# Designing a minibinder against the chaperone Skp

The target is Skp, a molecular chaperone from Gammaproteobacteria: MLKRLAVFMGLLMISQLSQAEIKIGVVNIPLLMANAPQAAEAKKRLEKEFSPKDKQLVAQQKGIKNLEERLSRDGLTMTESKKRDLEREIISKRRDAQRAQQEFKEDFSIRRNEELGKMQNRIIEAVKALAEEGDYDLLLTEGVIHASDKVDVTDKVQAKLSTMP

The starting design is an 80-residue minibinder: DDDDDDDAAGAFFQMAFLLAEYIRETGNPEVFREFMEIFEEEAEEMLANADDDEVDEVISGKLDAKFDFDLYLYAQQQQQ

In silico complex, binder last:
């Protein structure tokens, strides 16, 4: 009787231990991207780099506007030769401005994607660090229809991002 | 009088951010792309009409808003 009861209690204790908990977390990467503290520094770098270039584009557009206003105001009193020269200058400056705007858009897109890629890499680093510190067995980011607040570690990753360069 | 000029530029960007928030809540990235195209056109028109002392402020607001809007679209595409 006592030996069988001891074995039964031992099996119950082993059964409790064999229900080892797998530690799973869920991370919302889009939300982390949207709220990353590194975003403010990326904005600052892009603004410093592109604000002077955008100011040059604005000056080009204002120069064209002034020539167009001159043509509108004075065109009827100009010689045909002077009127034709002004019209050609306006066309040439519009073409130059269009090229400069295209180059600006392309350059900004490249630099923006570079900055966003750096931010994504920082997030991945923070996620991996959290996984190691918290002994997570699995961290999921995609294909998650529902996750309770208990397993959602997005806020913990956000906090870790605030301590990173 | 300077307050009126600041209010006009500030009002434009404030309205753009509110509309962007509304459209983001609908969850339709294609509508948001169309919004961004309109925002960029209106910002360029504002710059064309801005006084020299307003230009730096409007450029700063434009680039700031553009980054925030681009970030949203980038994050949405990463889900695919």

The site is a long helical surface of Skp. It combines nonpolar residues, including P30, M33, A39, A42, L46 and L116, with charged ones such as K43, D54, K55 and R112. The binder lays its third helix along this surface, with additional contacts from its second helix and the connecting loop. All structures and effects described here are computed, not measured.

Each round mutates the incumbent, the best design so far. Mutations always refer to binder positions.

Round 1. K62H and F67K change two residues in the third helix. Binder K62 forms a salt bridge with Skp D54, and F67 nestles among Skp A39, A42, K43, L46 and L116. In this variant, predicted binding is far weaker than in the incumbent. No reliable pose emerges, so new contacts cannot be read. Putting a charge into a largely nonpolar pocket is a plausible cause, although histidine may also give up the salt bridge.

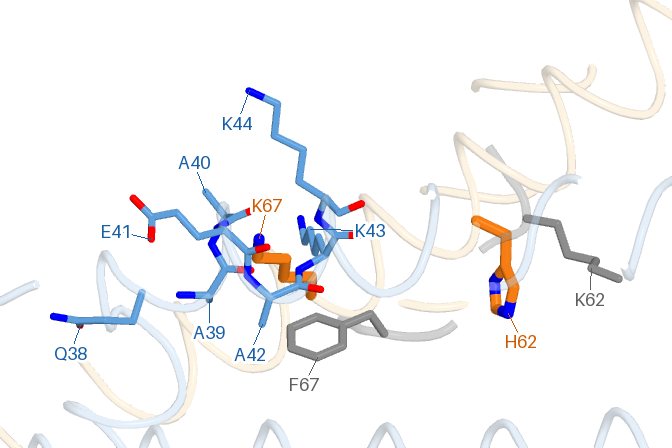
F67K and K62H laid onto the earlier pose near Skp A39, A42 and K43, with old side chains gray, new ones orange and target residues blue. Throughout, dashed lines are the polar contacts of just the one model drawn; the text counts only contacts that most of the models share.

Round 2. I59L and Q79L replace an isoleucine lying against Skp S51, D54, K55 and V58 and a glutamine resting on Skp P30. My read of the prediction is a large loss in affinity. The binder cannot be placed with confidence. Leucine is as nonpolar as isoleucine but branches differently, so shape may matter at 59, though Q79L could also be responsible.

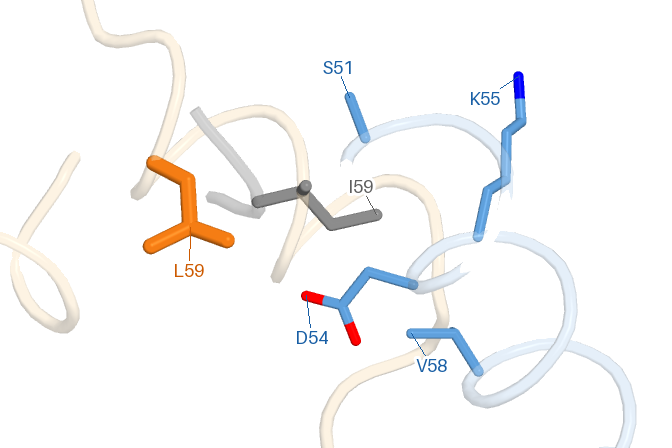
I59L laid onto the earlier pose, beside Skp S51, D54, K55 and V58.

Round 3. A48L and A75I enlarge two alanines, the first grazing Skp K62 and K65, the second touching Skp P30. The pair improves predicted affinity, and this variant becomes the incumbent. L48 lies against Skp Q61 and K62, while I75 reaches Skp M33 as well as P30. The added nonpolar contact probably outweighs losses elsewhere, which include the salt bridge from binder D52 to Skp K62. Neither mutation can be credited alone.

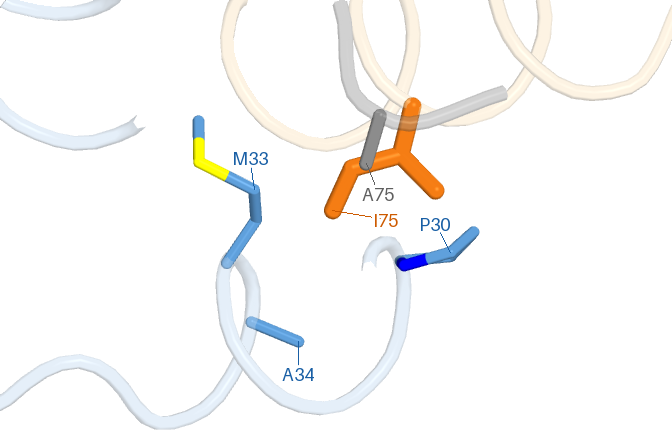
A75I beside Skp P30, M33 and A34.

Round 4. E44S and I59Y alter a glutamate that just brushes Skp Q101 and the isoleucine now seated against Skp S51, D54 and K55. In modelled binding, the advantage goes to the incumbent by a wide margin. The variant has no dependable pose. A tyrosine ring may be too bulky at 59, but its effect cannot be separated from that of E44S.

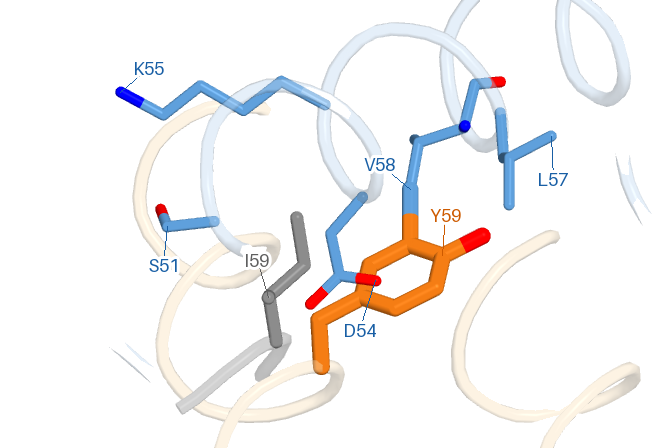
I59Y beside Skp S51, D54, K55, L57 and V58.

Round 5. I59T changes the same isoleucine, and D68N replaces an aspartate that forms a salt bridge with Skp K43. The variant's computed hold on Skp is much weaker than the incumbent's. T59 still touches Skp S51 and D54 but loses K55, and N68 makes a hydrogen bond to Skp K43. Reduced packing and the loss of a charge pair could both contribute.

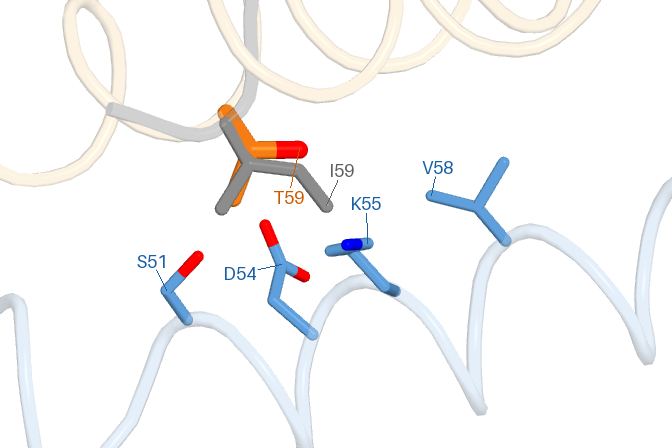
I59T beside Skp S51, D54, K55 and V58.

Round 6. D68I and D70E replace the aspartates paired with Skp K43 and R112, respectively. The prediction points to a large drop in affinity. E70 keeps its salt bridge, whereas I68 only leans against Skp K43, and binder D64 loses its bridge to that lysine too. Depriving the lysine of its acidic partners is a likely cost, although D68I is not tested alone.

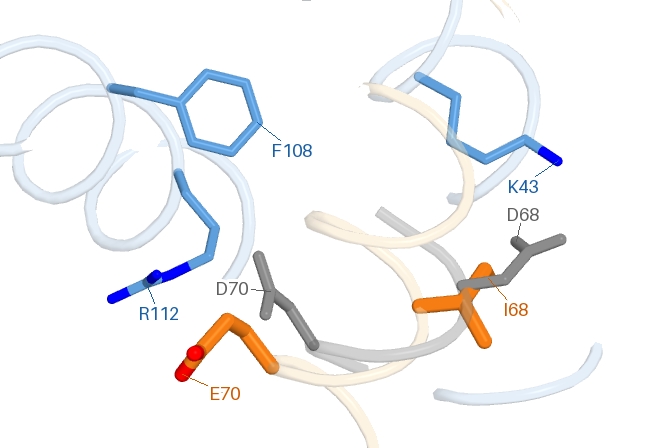
D70E and D68I with Skp K43, F108 and R112.

Round 7. F67G removes the ring that sits among Skp A39, A42, K43, L46 and L116, while I75L changes the residue covering Skp P30 and M33. Together they sharply weaken predicted affinity, and the binder's placement becomes uncertain. Glycine would leave the pocket empty and tends to destabilize helices. Like round 1, this suggests that the ring matters, with the same caveat of a second mutation.

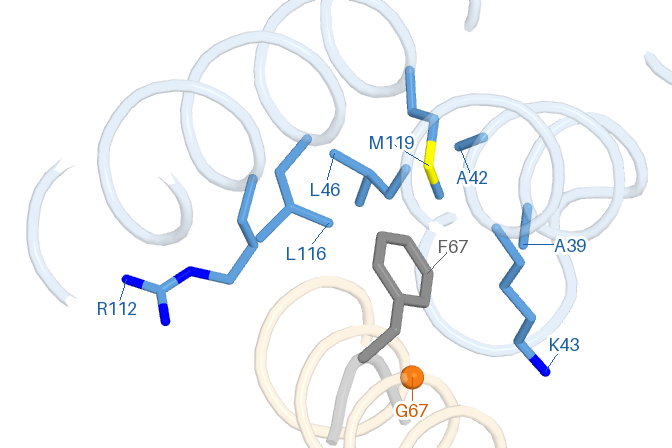
F67G laid onto the earlier pose, among Skp A39, A42, L46, L116 and M119.

Round 8. I59Q and Q79V change the residues touching Skp's S51, D54 and K55 patch and its P30, respectively. The computed comparison strongly favors the incumbent. There is no trustworthy pose to inspect. One possibility is that flexible, polar glutamine cannot reproduce isoleucine's compact fit, though valine at 79 may share the blame.

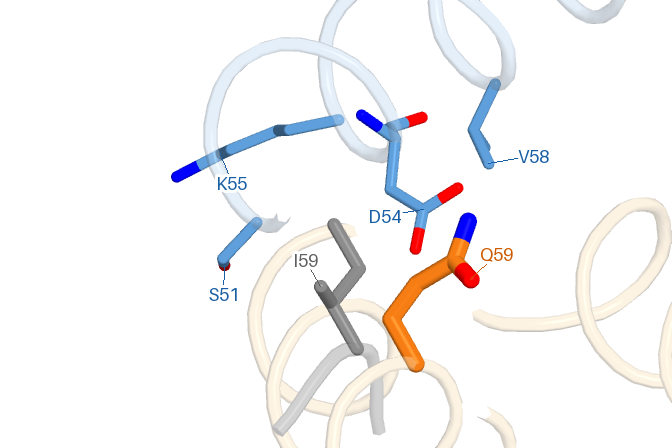
I59Q beside Skp S51, D54, K55 and V58.

Round 9. K62H and K66R replace two lysines, the first paired with Skp D54, the second lying against Skp F108 near the positively charged R112. This variant is expected to bind far more weakly than the incumbent. H62 scarcely reaches Skp D54, while R66 keeps contact with Skp F108. Histidine is shorter than lysine and mostly uncharged at neutral pH, so the missing salt bridge is a reasonable suspect.

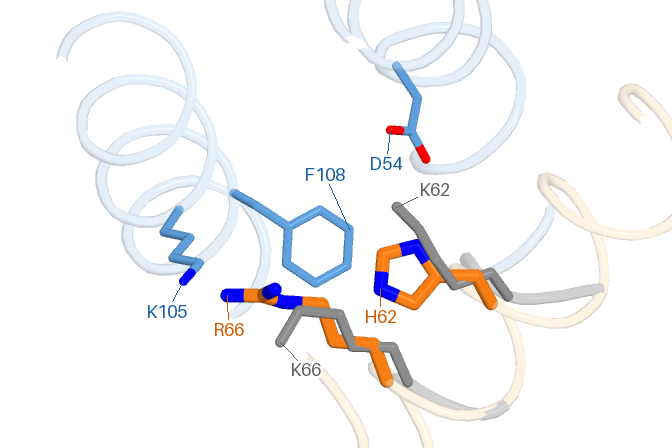
K66R and K62H with Skp D54, K105 and F108.

Round 10. K62Q and Q79A replace the partners of Skp D54 and P30, respectively. I read the prediction as a substantial loss of affinity. Q62 only skims Skp D54, and A79 has no lasting contact. Binder D64 also loses its bridge to Skp K43, and F67 its contact with Skp A39, so the cost may be spread along the helix.

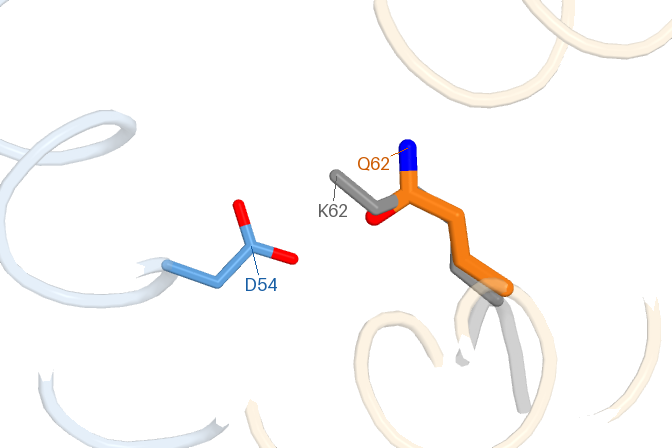
K62Q beside Skp D54.

Round 11. S60K replaces a serine hydrogen-bonded to Skp E47, and K66Q replaces the lysine beside Skp F108 and R112. These mutations raise predicted affinity, and both are carried forward in the new incumbent. K60 lies along Skp E47, and Q66 rests against Skp F108 and R112. Elsewhere, binder E40 gains a salt bridge to Skp K105, while D64 loses its bridge to Skp K43. Neutral glutamine plausibly relieves repulsion from Skp's arginine, and lysine may suit its acidic E47, but their shares of the gain are unknown.

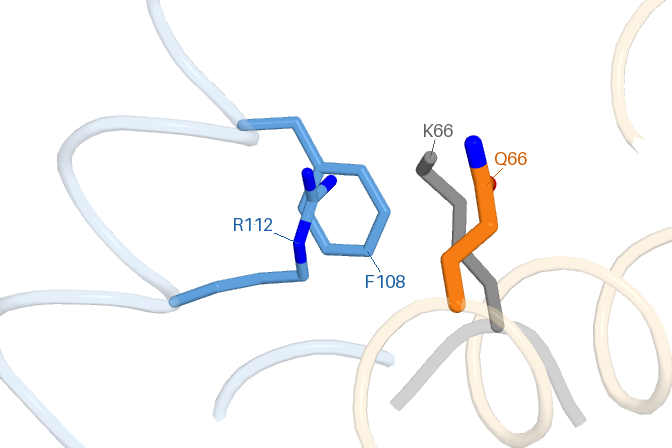
K66Q beside Skp F108 and R112.

Round 12. E40Y and I59R change the glutamate newly paired with Skp K105 and the isoleucine against Skp S51, D54 and K55. On predicted binding, the incumbent comes out far ahead. R59 gains a salt bridge to Skp D54, but Y40 touches Skp K105 without pairing charges. Binder D56 loses its bridge to Skp K55, and A50 its backbone hydrogen bond to Skp K62. The new charge pair apparently cannot repay these losses.

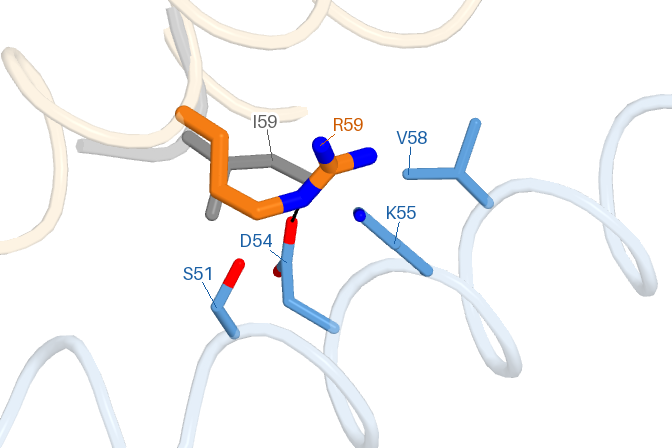
I59R beside Skp S51, D54, K55 and V58.

Round 13. M15A changes a first-helix residue with no persistent target contact, and Q78L changes one that lightly brushes Skp Q120 and E142. Predicted binding is about as strong as in the incumbent, which stays in place. A15 remains off the interface, and L78 makes only glancing contacts with Skp I29, P30, M33, Q120 and E142. Both positions seem peripheral enough to tolerate these changes.

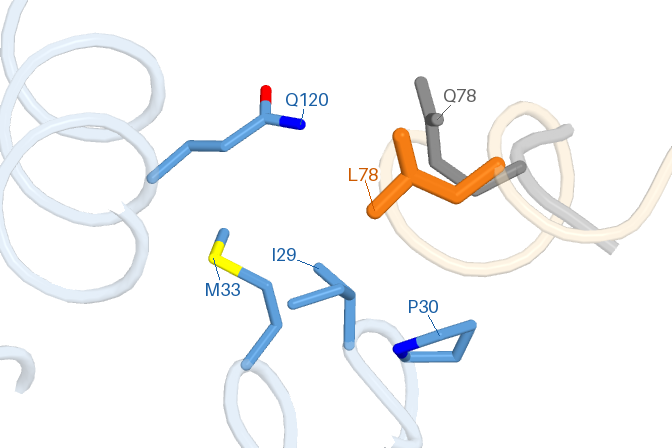
Q78L near Skp I29, P30, M33 and Q120.

Round 14. F17R replaces another first-helix residue without a stable target contact, and K62R changes the lysine paired with Skp D54. The computed result suggests a steep fall in affinity. R62 keeps the salt bridge and R17 stays off the interface, so their own contacts do not explain it. Binder E40 does lose its bridge to Skp K105. A charge at 17 might disturb the binder's own fold, or arginine might fit poorly at 62.

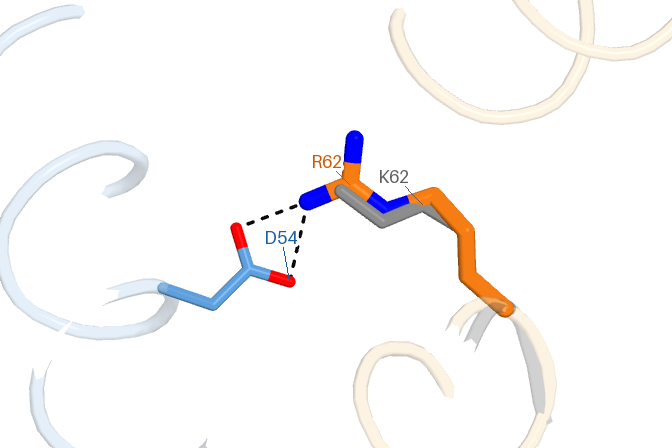
K62R beside Skp D54.

Round 15. D3E alters a residue with no regular contact with Skp, and D64S replaces an aspartate lying against Skp K43 and E47. The pair greatly lowers predicted affinity. E3 remains off the interface, and S64 hardly meets either Skp residue. The pose shifts, breaking the links from binder E40 and E44 to Skp K105 and Q101. D64 may help position the helix despite the like charge on Skp E47.

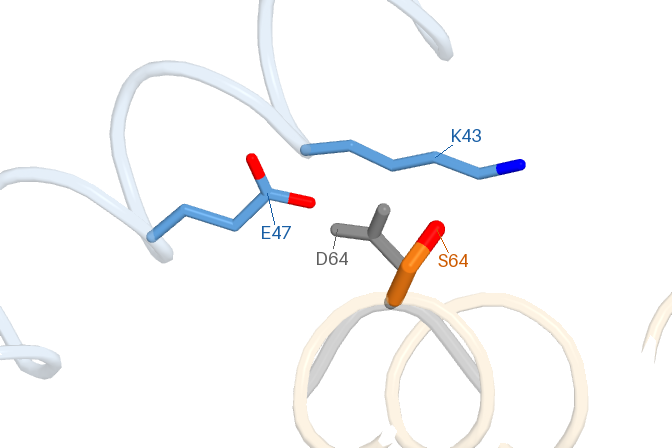
D64S beside Skp K43 and E47.

Round 16. D64S is combined with Q78L, changing the aspartate against Skp K43 and E47 and the glutamine near Skp Q120 and E142. The predicted advantage lies heavily with the incumbent, and no convincing pose is found. Since Q78L was tolerated alongside M15A, and both variants containing D64S fare badly, the serine is the likelier cause.

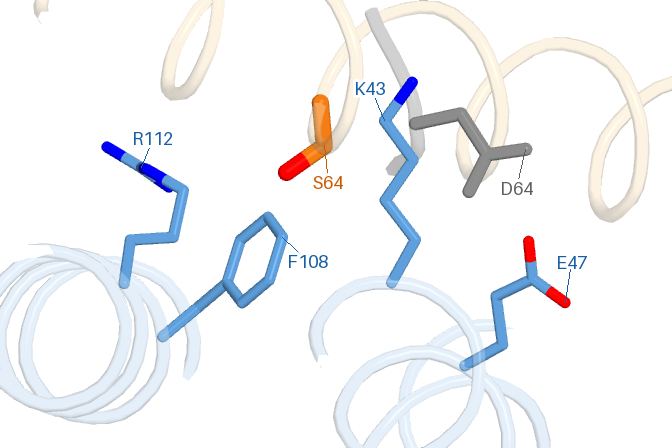
D64S laid onto the earlier pose, with Skp K43, E47, F108 and R112.

The best design overall comes from round 11, carries A48L, S60K, K66Q and A75I, and is predicted to bind better than the start: DDDDDDDAAGAFFQMAFLLAEYIRETGNPEVFREFMEIFEEEAEEMLLNADDDEVDEVIKGKLDAQFDFDLYLYIQQQQQ

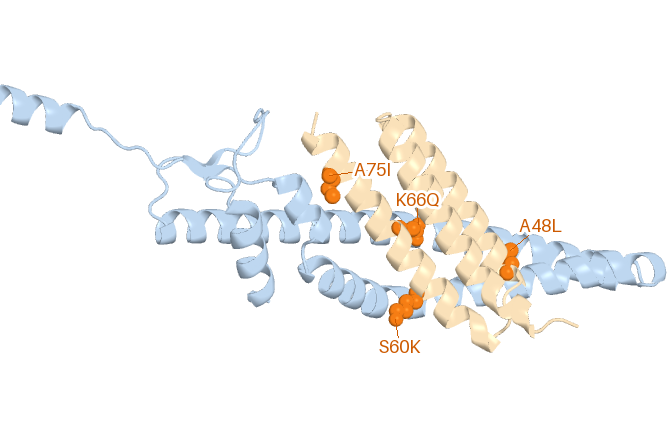
The final complex, with Skp pale blue, the binder pale orange and the side chains from A48L, S60K, K66Q and A75I as orange spheres.

The predictions favor a helix that lays closely fitting nonpolar side chains along Skp. Binder F67 fills the pocket around Skp A42, L46 and L116, flanked by binder L63, L71 and Y74. Isoleucine appears to suit position 59, where variants with leucine, tyrosine, threonine, glutamine or arginine all fare far worse. Larger aliphatic residues at 48 and 75, introduced together, extend the contact at both ends.

Around this core, the predictions favor complementary charges: acidic binder residues at 40, 56, 68 and 70 facing Skp K105, K55, K43 and R112, and lysine at binder 62 facing Skp D54. They also favor lysine at 60 together with neutral glutamine at 66, and keeping aspartate at 64. Because mutations come in pairs, these single-position preferences remain inferences. The changes to avoid are those that remove the ring at 67, reshape 59, shrink 64 to serine or give up the salt bridges at 62 and 68.